User: Which surface of the target does this nanobody cover? The target is a DUF1854 domain-containing protein from Bacillota.

Target sequence: MKVPYIQGDNAKIERADLTHVNVTMYDGRKFENVQPRRLFPISGLRKYITLLDSEEKEVAIIRNLDTLMEDSKNAVDQCLNQYYLVPKIIRLYEIKEISGNINMHVLTDKGERKFEIWHRYNDIKIIHGTRMLFRDTADNRYEIEDIDKLDKVSRTKLATFI

Starting nanobody: QVQLQESGGGLVQAGGSLRLSCAASGSISRLTATGWYRQAPGKLRELVAAIFRSGLTDYADSVKGRFTISRDNAKNTVYLQMNSLKAEDTAVYYCNAERFTKWEDLSYWGQGTQVTVSS

Co-folded model of the target and the binder:
Amino acid sequence: MKVPYIQGDNAKIERADLTHVNVTMYDGRKFENVQPRRLFPISGLRKYITLLDSEEKEVAIIRNLDTLMEDSKNAVDQCLNQYYLVPKIIRLYEIKEISGNINMHVLTDKGERKFEIWHRYNDIKIIHGTRMLFRDTADNRYEIEDIDKLDKVSRTKLATFI
Amino acid sequence: QVQLQESGGGLVQAGGSLRLSCAASGSISRLTATGWYRQAPGKLRELVAAIFRSGLTDYADSVKGRFTISRDNAKNTVYLQMNSLKAEDTAVYYCNAERFTKWEDLSYWGQGTQVTVSS
């Protein structure tokens, strides 16, 4: 059976946790603890939101968020906002290599974070010379908005590592 | 990195048909979404048809029932079958493919192929 479309007249969506929702289709089908993701995040942020099960299999697609009933729209929006949250690194407390992985301890605008990075060259990107993006082993994202605005100690620690 | 190359555009009489192809240099089974966009002179680029990893498809209202998007994973190619063409379908047609991740969403575009529908 094909993956169903979800529209404002055929499903109720309720938040299950920070990044998951439960879906009850009015035809009786249920999808529990599924993860919303944007299918065209660059081209169309409000259209084509896929719902993934625990094996990352697509189980339903929301055609257009803005056609959902308000409670359902809010549940999905809240999960998407939480999933795509990118904490901004304000200060670097520690960066060191342990067993081939890079370990970082930072202060972000969302609190302190400690995380591991597997692939130095794949999981750390420098954009336009001053912005950095980091992806940890749990697929969380962190950002330095502008390297030149970091305090001197943080910049020195970062430069030692690349 | 995926490179996309469109083909199959050209001049066609109103009421006629064309089949556009979008060949990818890498496996398209890892792409989460592939779409055909079009842009007529002086107009904004618009999504015409989309096909998702699940196999589900969607279409702009203006082409629904006339256009069909399909995918051949063995050939790494996505097709747009355009039937019952109208003058207003005249545009440059672009293939787009995206792969979502948490990290940095990747979007790939072809160079475009001209479709001209004459009356």
């Amino acid at each position: 059976m094909k993956v169903p479309y979800i529209q404002g007249d055929n499903a109720k969506i309720e938040r299950a946790d920070l990044t998951h929702v439960n879906v009850t289709m009015y035809d009786g089908r249920k999808f529990e603890n599924v993860q919303p993701r944007r299918l065209f995040p660059i081209s169309g942020l409000r259209k084509y939101i896929t719902l993934l099960d625990s094996e990352e299999k697509e189980v339903a697609i929301i055609r257009n968020l803005d056609t959902l009933m308000e409670d359902s729209k809010n549940a999905v929006d809240q999960c998407l906002n939480q999933y795509y949250l990118v904490p901004k690194i304000i200060r670097l407390y520690e960066i060191k290599e342990i067993s081939g992985n890079i370990n970082m301890h930072v202060l972000t605008d969302k609190g302190e974070r400690k995380f591991e990075i597997w692939h130095r060259y794949n999981d750390i990107k420098i954009i336009h010379g001053t912005r950095m993006l980091f992806r940890d082993t749990a697929d969380n994202r962190y950002e330095i908005e502008d390297i030149d605005k970091l305090d001197k100690v943080s910049r020195t620690k970062l430069a030692t590592f690349i | 990195q995926v490179q996309l190359q469109e083909s199959g555009g050209g001049l066609v009489q109103a009421g006629g048909s064309l089949r556009l192809s979008c060949a990818a240099s890498g496996s398209i089974s890892r792409l989460t979404a592939t779409g055909w966009y079009r842009q007529a002179p002086g107009k904004l680029r618009e999504l015409v048809a989309a096909i998702f990893r699940s196999g589900l498809t969607d279409y702009a209202d203006s082409v629904k029932g006339r256009f069909t998007i399909s995918r051949d994973n063995a050939k790494n190619t996505v097709y747009l079958q355009m039937n019952s063409l109208k003058a207003e379908d005249t545009a440059v047609y672009y293939c787009n493919a995206e792969r979502f991740t948490k990290w940095e969403d990747l979007s790939y575009w072809g160079q475009g192929t001209q479709v001209t529908v004459s009356s």

Expert: It covers a largely hydrophobic patch around the target's Leu39, Phe40, Ile42 and Tyr48, bordered by Arg37 and Arg63. The binder's CDR2 extends to the target's Val3 and Tyr5, while CDR3 reaches toward Lys125 and Arg135. All structures and outcomes here come from computation, not from experiment. Numbering is sequential along each chain and follows no antibody scheme. Each design is made from the best so far, called the reference, and compared with it.

User: What happens with Gly35 to Thr, Arg53 to Lys and Glu98 to Asp in the binder?

Expert: The design scores level with the starting nanobody, which remains the reference. Glu98 lies against the target's Phe40 and Ile42 and hydrogen-bonds to Ser43, whereas the shorter Asp only grazes that stretch. Binder positions 35 and 53 stay marginal. The binder's Trp103 gains contact with target Arg141, which may offset the loss.

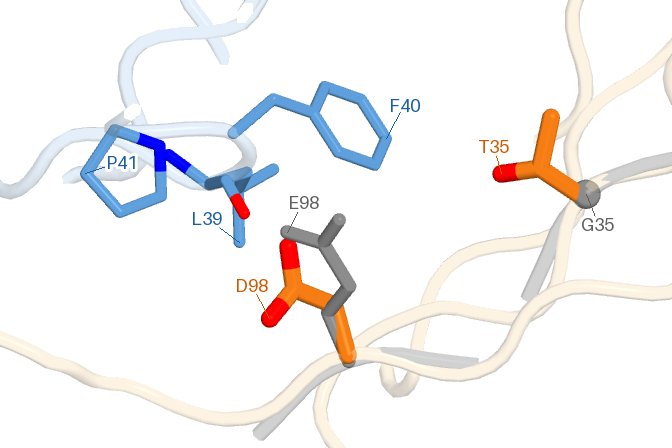
Glu98 to Asp and Gly35 to Thr, overlaid on the new pose, with old side chains gray, new ones orange and target Leu39, Phe40 and Pro41 blue. Throughout, dashed lines are the polar contacts of just the one model drawn; some don't hold up in repeat predictions, and the text doesn't count them.

User: And Phe52 to Val with Asp58 to Phe?

Expert: This pair is expected to give a weaker binder. Phe52 nestles among the target's Leu39, Phe40, Tyr48 and Ile61, while Asp58 hydrogen-bonds to Tyr48 and pairs with target Arg63. The variant cannot be placed reliably, but Val probably underfills the patch, and Phe can make neither polar bond.

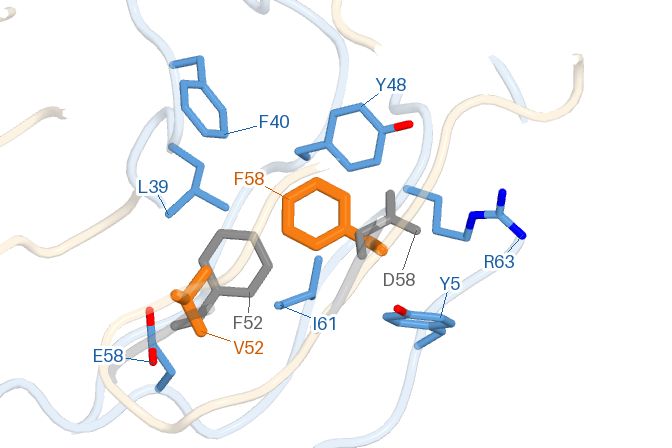
Phe52 to Val and Asp58 to Phe, with target Leu39, Phe40, Tyr48 and Arg63.

User: What about Leu56 to Val with Thr101 to Trp?

Expert: It comes out behind in the prediction. Leu56 rests on the target's Val3, Tyr5 and Ile61, and Thr101 just brushes target Arg141. With no dependable pose for the variant, lost reach at 56 and added bulk at 101 are both possible causes.

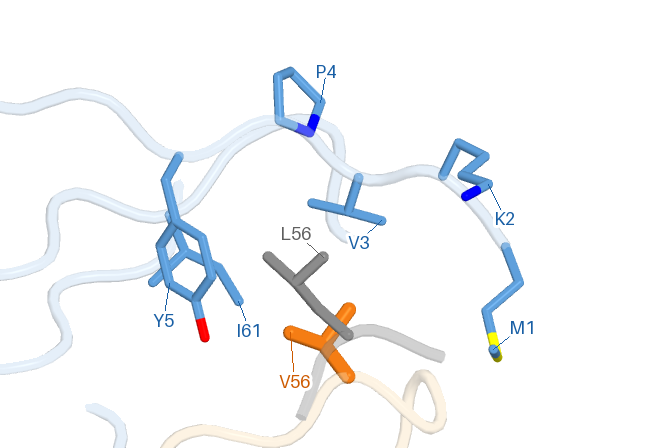
Leu56 to Val beside target Val3, Tyr5 and Ile61.

User: How does Trp103 to Arg fare?

Expert: It scores far above the reference and takes its place. Trp lies across the target's Lys125, Leu133, Phe134 and Arg135. Arg stays against Arg135, bonds to it through its own backbone, forms a salt bridge with target Asp123 and hydrogen-bonds to the backbone of target Asn122. This charged edge seems to suit a flexible cation better than an aromatic ring. Elsewhere, binder Arg53 gains a salt bridge with target Glu58.

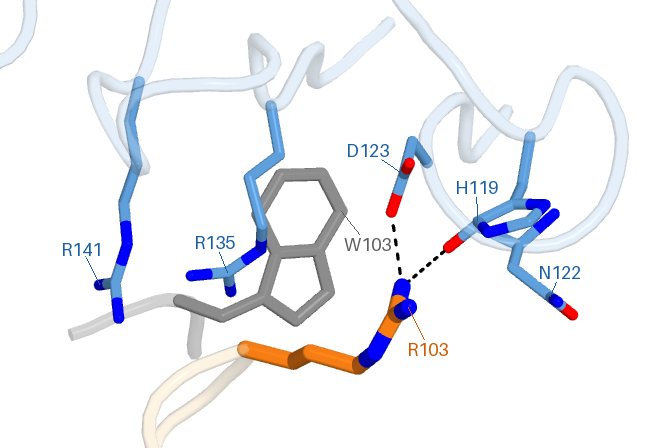
Trp103 to Arg, overlaid on the new pose, with target Asn122, Asp123 and Arg135.

User: What do Thr32 to Leu, Phe52 to Trp and Lys102 to Asp do?

Expert: They are strongly disfavored by the calculation, and no trustworthy pose emerges. Leu lacks the hydroxyl with which Thr32 bonds to the backbone of target Leu39, and Trp may crowd the site that Phe52 fills. Lys102 holds the target's Arg135 and Arg141 through its backbone, so the effect of reversing its charge is hard to judge.

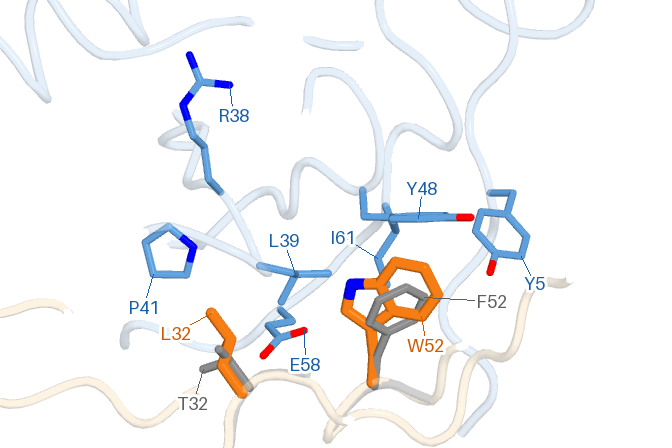
Thr32 to Leu and Phe52 to Trp, laid onto the earlier pose, with target Leu39, Tyr48 and Ile61.

User: And Phe100 to Pro with Glu104 to Gly?

Expert: The design falls far behind in the prediction. Phe100 covers the target's Arg37, Arg38, Thr50 and Leu52, and Glu104 pairs with target Lys125. The new contacts are uncertain, but both ring and charge are gone, and rigid Pro and flexible Gly could also reshape CDR3.

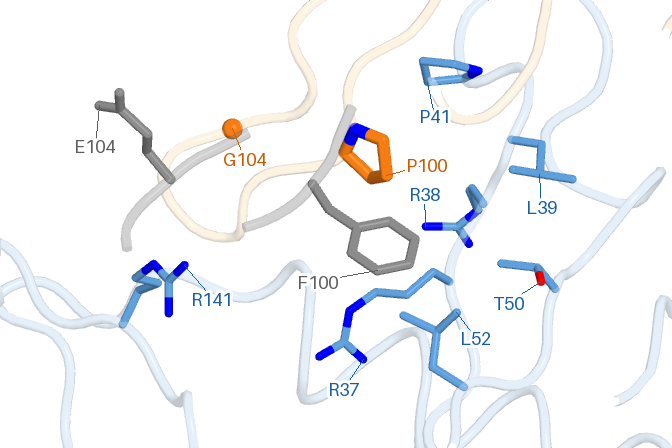
Phe100 to Pro and Glu104 to Gly, with target Arg37, Thr50, Leu52 and Arg141.

User: What about Leu56 to Ile, Asp58 to Gln and Phe100 to Trp?

Expert: A much weaker binder is expected, with no settled pose. Neutral Gln cannot keep the salt bridge to target Arg63. Ile branches differently from the Leu resting on the target's Val3 and Tyr5, and Trp needs more room than Phe near target Leu52. Any of these could contribute.

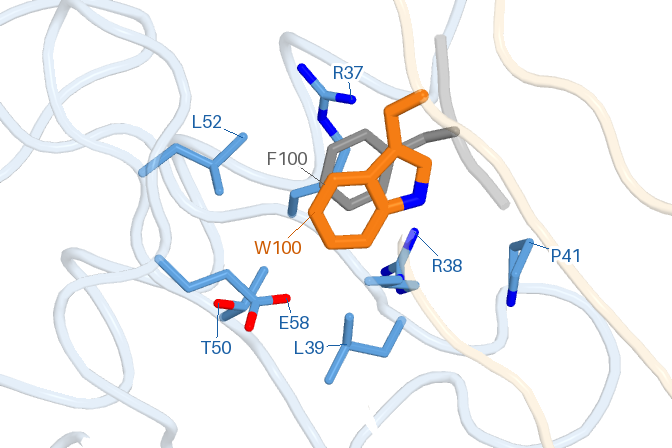
Phe100 to Trp near target Arg37, Arg38, Thr50 and Leu52.

User: What does Glu104 to Arg do?

Expert: It scores about the same, so the reference stands. The salt bridge with target Lys125 gives way to contact with target Asn122. Tolerance of a full charge reversal suggests that this bridge contributes little.

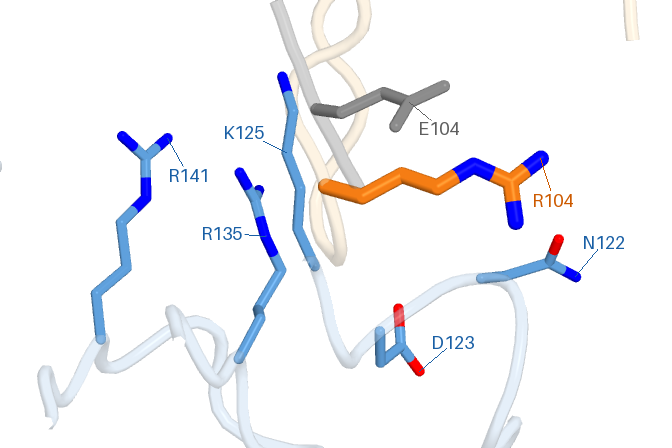
Glu104 to Arg with target Asn122, Asp123 and Lys125.

User: And Thr32 to Ser?

Expert: It scores far below the reference. Ser keeps the hydrogen bond to the backbone of target Leu39, so the local contact does not explain the drop. Elsewhere, binder Ser54 gains a hydrogen bond to target Glu58, but the binder's Arg53 and Glu104 lose their salt bridges and its Arg103 stops packing against target Arg135. Removing the methyl group may alter how these particular loops settle.

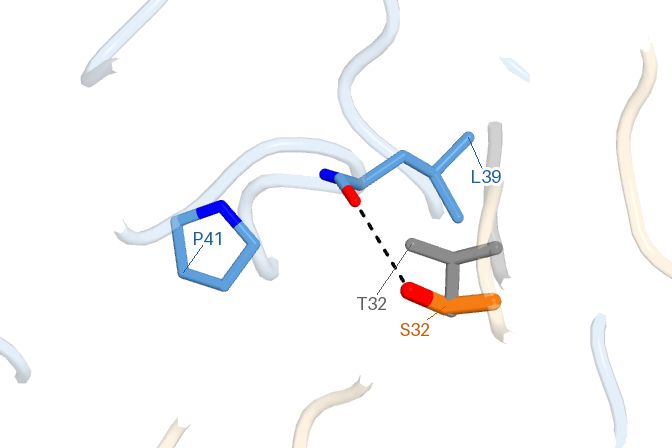
Thr32 to Ser beside target Leu39 and Pro41.

User: How do Ser54 to Ala, Leu56 to Lys and Phe100 to Thr fare?

Expert: The calculation heavily disfavors them and finds no reliable placement. In the reference, the binder's Ser54 and Leu56 both touch target Val3. Lys would bring a charge to that nonpolar spot, and Thr a hydroxyl to where Phe100 meets target Leu52, although the three effects cannot be separated.

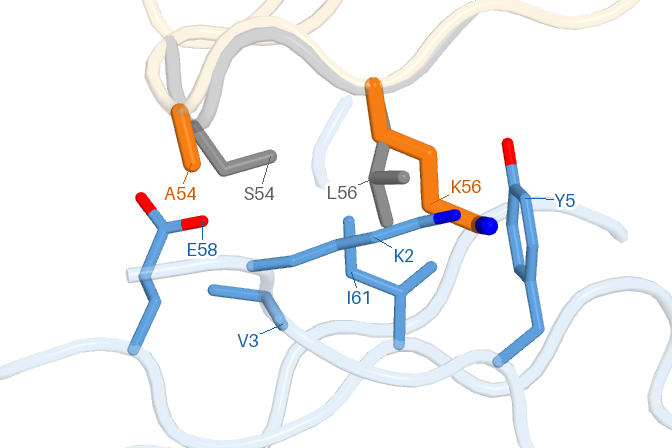
Ser54 to Ala and Leu56 to Lys, laid onto the earlier pose, with target Val3, Tyr5 and Ile61.

User: What about Thr32 to Ser, Phe100 to Val and Glu104 to Arg together?

Expert: This design comes out ahead in the prediction and becomes the reference, retaining Arg103. Ser32 now only skims the target's Leu39 and Glu58. Val100 keeps contact with target Arg37 and Leu52 but gives up Arg38 and Thr50, and Arg104 leaves target Lys125 to bond through its backbone to Arg37. The binder's framework Tyr37 settles onto the target's Phe40, Ile42 and Ser43, while its Ala33, Arg53 and Leu56 lose some contact.

Alone, Ser32 is strongly disfavored and Arg104 is neutral, so context matters. The smaller Val may let the loops sit differently, but no design isolates it.

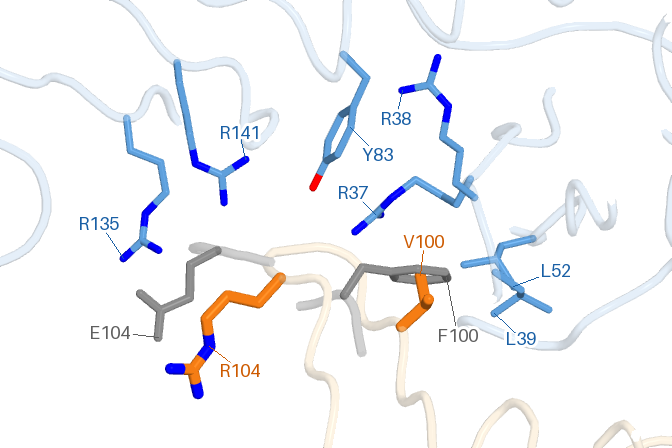
Phe100 to Val and Glu104 to Arg, with target Arg37, Leu39 and Leu52.

User: What happens with Asp58 to Tyr?

Expert: It is expected to be a far weaker binder. Asp58 hydrogen-bonds to target Tyr48 and pairs with target Arg63, whereas the Tyr variant has no convincing pose. This single mutation suggests that the site needs a small acid, consistent with the designs containing Phe or Gln here.

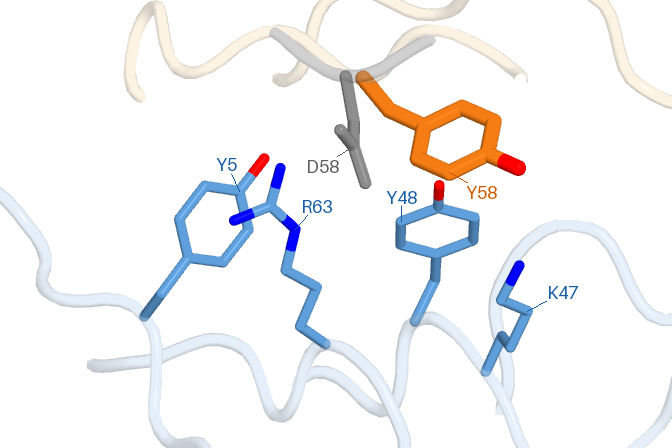
Asp58 to Tyr, laid onto the earlier pose, with target Tyr48 and Arg63.

User: And Leu56 to Phe?

Expert: It scores below the reference. Phe keeps Leu's contacts with target Val3 and Tyr5 and adds Pro4. The binder's Ser32, Arg53 and Val100 all pick up target Glu58, while Val100 leaves target Leu52. These contacts do not clearly explain the decline, and touching more of the target is no guarantee of a better fit.

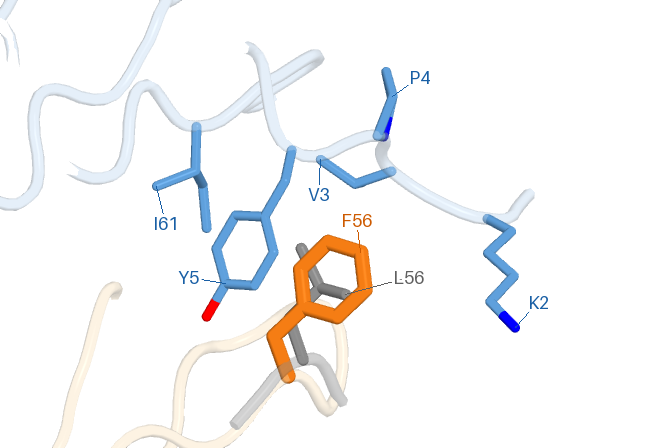
Leu56 to Phe beside target Val3, Pro4 and Tyr5.

User: What does Lys102 to Arg do?

Expert: The prediction is essentially a tie, and Lys stays. In this reference, Lys102 lies against the target's Ser54 and Glu56, with a backbone hydrogen bond to the latter. Arg keeps that bond, adds others to target Arg37 and Ser54, and touches target Glu145. Either long cation seems to suit this acidic edge.

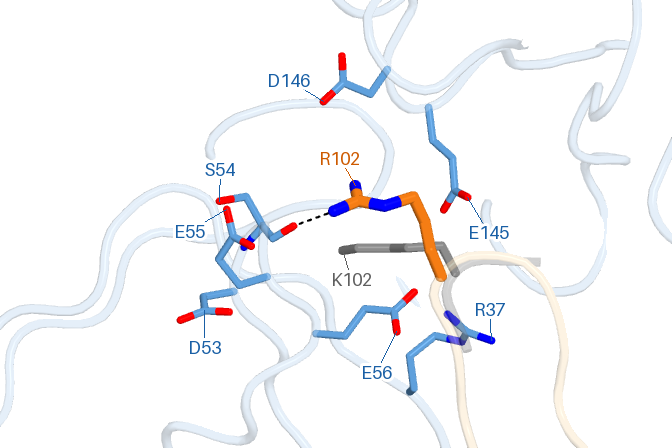
Lys102 to Arg, overlaid on the new pose, with target Arg37, Ser54, Glu56 and Glu145.

User: How about Val100 to Tyr?

Expert: The calculation favors neither, so Val remains. Tyr extends beyond the target's Arg37 and Leu52 to Leu39 and Thr50, and hydrogen-bonds to target Glu58. However, the pose shifts, and binder Tyr37 loses its packing against the target's Phe40, Ile42 and Ser43. The gains and losses plausibly cancel.

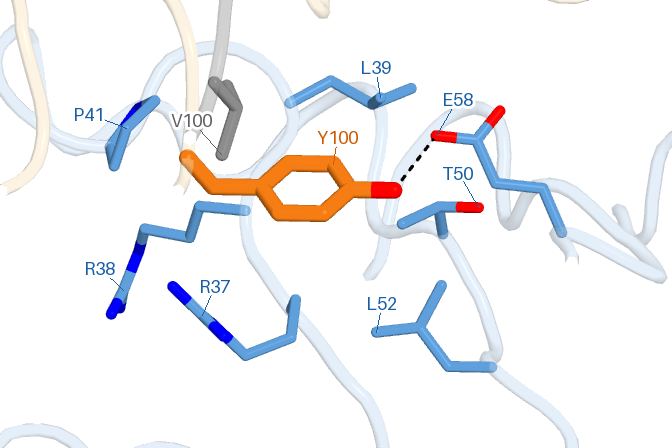
Val100 to Tyr with target Arg37, Leu39, Thr50, Leu52 and Glu58.

User: And Leu31 to Phe with Thr34 to Ile?

Expert: This design is expected to be a stronger binder and becomes the reference. Neither Leu nor Phe at 31 makes lasting contact with the target, and both Thr and Ile at 34 only graze target Phe40. The effect is probably indirect, perhaps through the shape of CDR1: binder Ser32 gains a hydrogen bond to target Glu58, and binder Arg53 recovers its salt bridge there. Neither mutation can be credited alone.

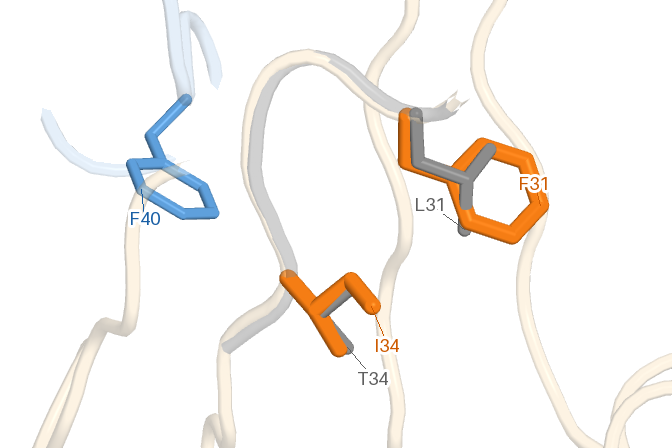
Leu31 to Phe and Thr34 to Ile, overlaid on the new pose, with target Phe40.

User: Which design is best overall?

Expert: The current reference, which scores far above the start and has a confidently predicted interface. It carries Leu31 to Phe, Thr32 to Ser, Thr34 to Ile, Phe100 to Val, Trp103 to Arg and Glu104 to Arg.

Final sequence: QVQLQESGGGLVQAGGSLRLSCAASGSISRFSAIGWYRQAPGKLRELVAAIFRSGLTDYADSVKGRFTISRDNAKNTVYLQMNSLKAEDTAVYYCNAERVTKRRDLSYWGQGTQVTVSS

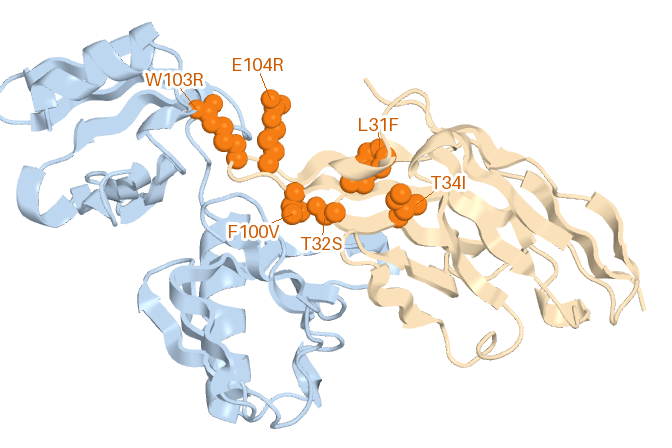
The whole final complex, with the target pale blue, the binder pale orange and side chains that differ from the start as orange spheres.

User: So what does this target want from a binder?

Expert: The predictions favor hydrophobic cover over the target's Leu39, Phe40, Ile42 and Tyr48, supplied by the binder's Phe52, Ala33, Ala50 and framework Tyr37 and Leu47. Beside that core, they favor a small acid at binder position 58, facing target Tyr48 and Arg63, and Leu at 56, against target Val3 and Tyr5.

Around the rim, the favored design offers polar partners: Ser32 and Arg53 for target Glu58, Lys102 for target Glu56, and Asp105 and the CDR3 backbone for target Arg37. Arg is preferred to Trp at 103, although its early contacts do not persist in the final model. Val and Tyr do equally well at 100. Ser32 is favored only alongside Val100 and Arg104, and Phe31 and Ile34 are supported as a pair.

The predictions argue against replacing Asp58 or putting a ring at 56. Less certainly, because those mutations come in groups, they also discourage resizing Phe52, placing a charge at 56, and introducing Pro and Gly into CDR3.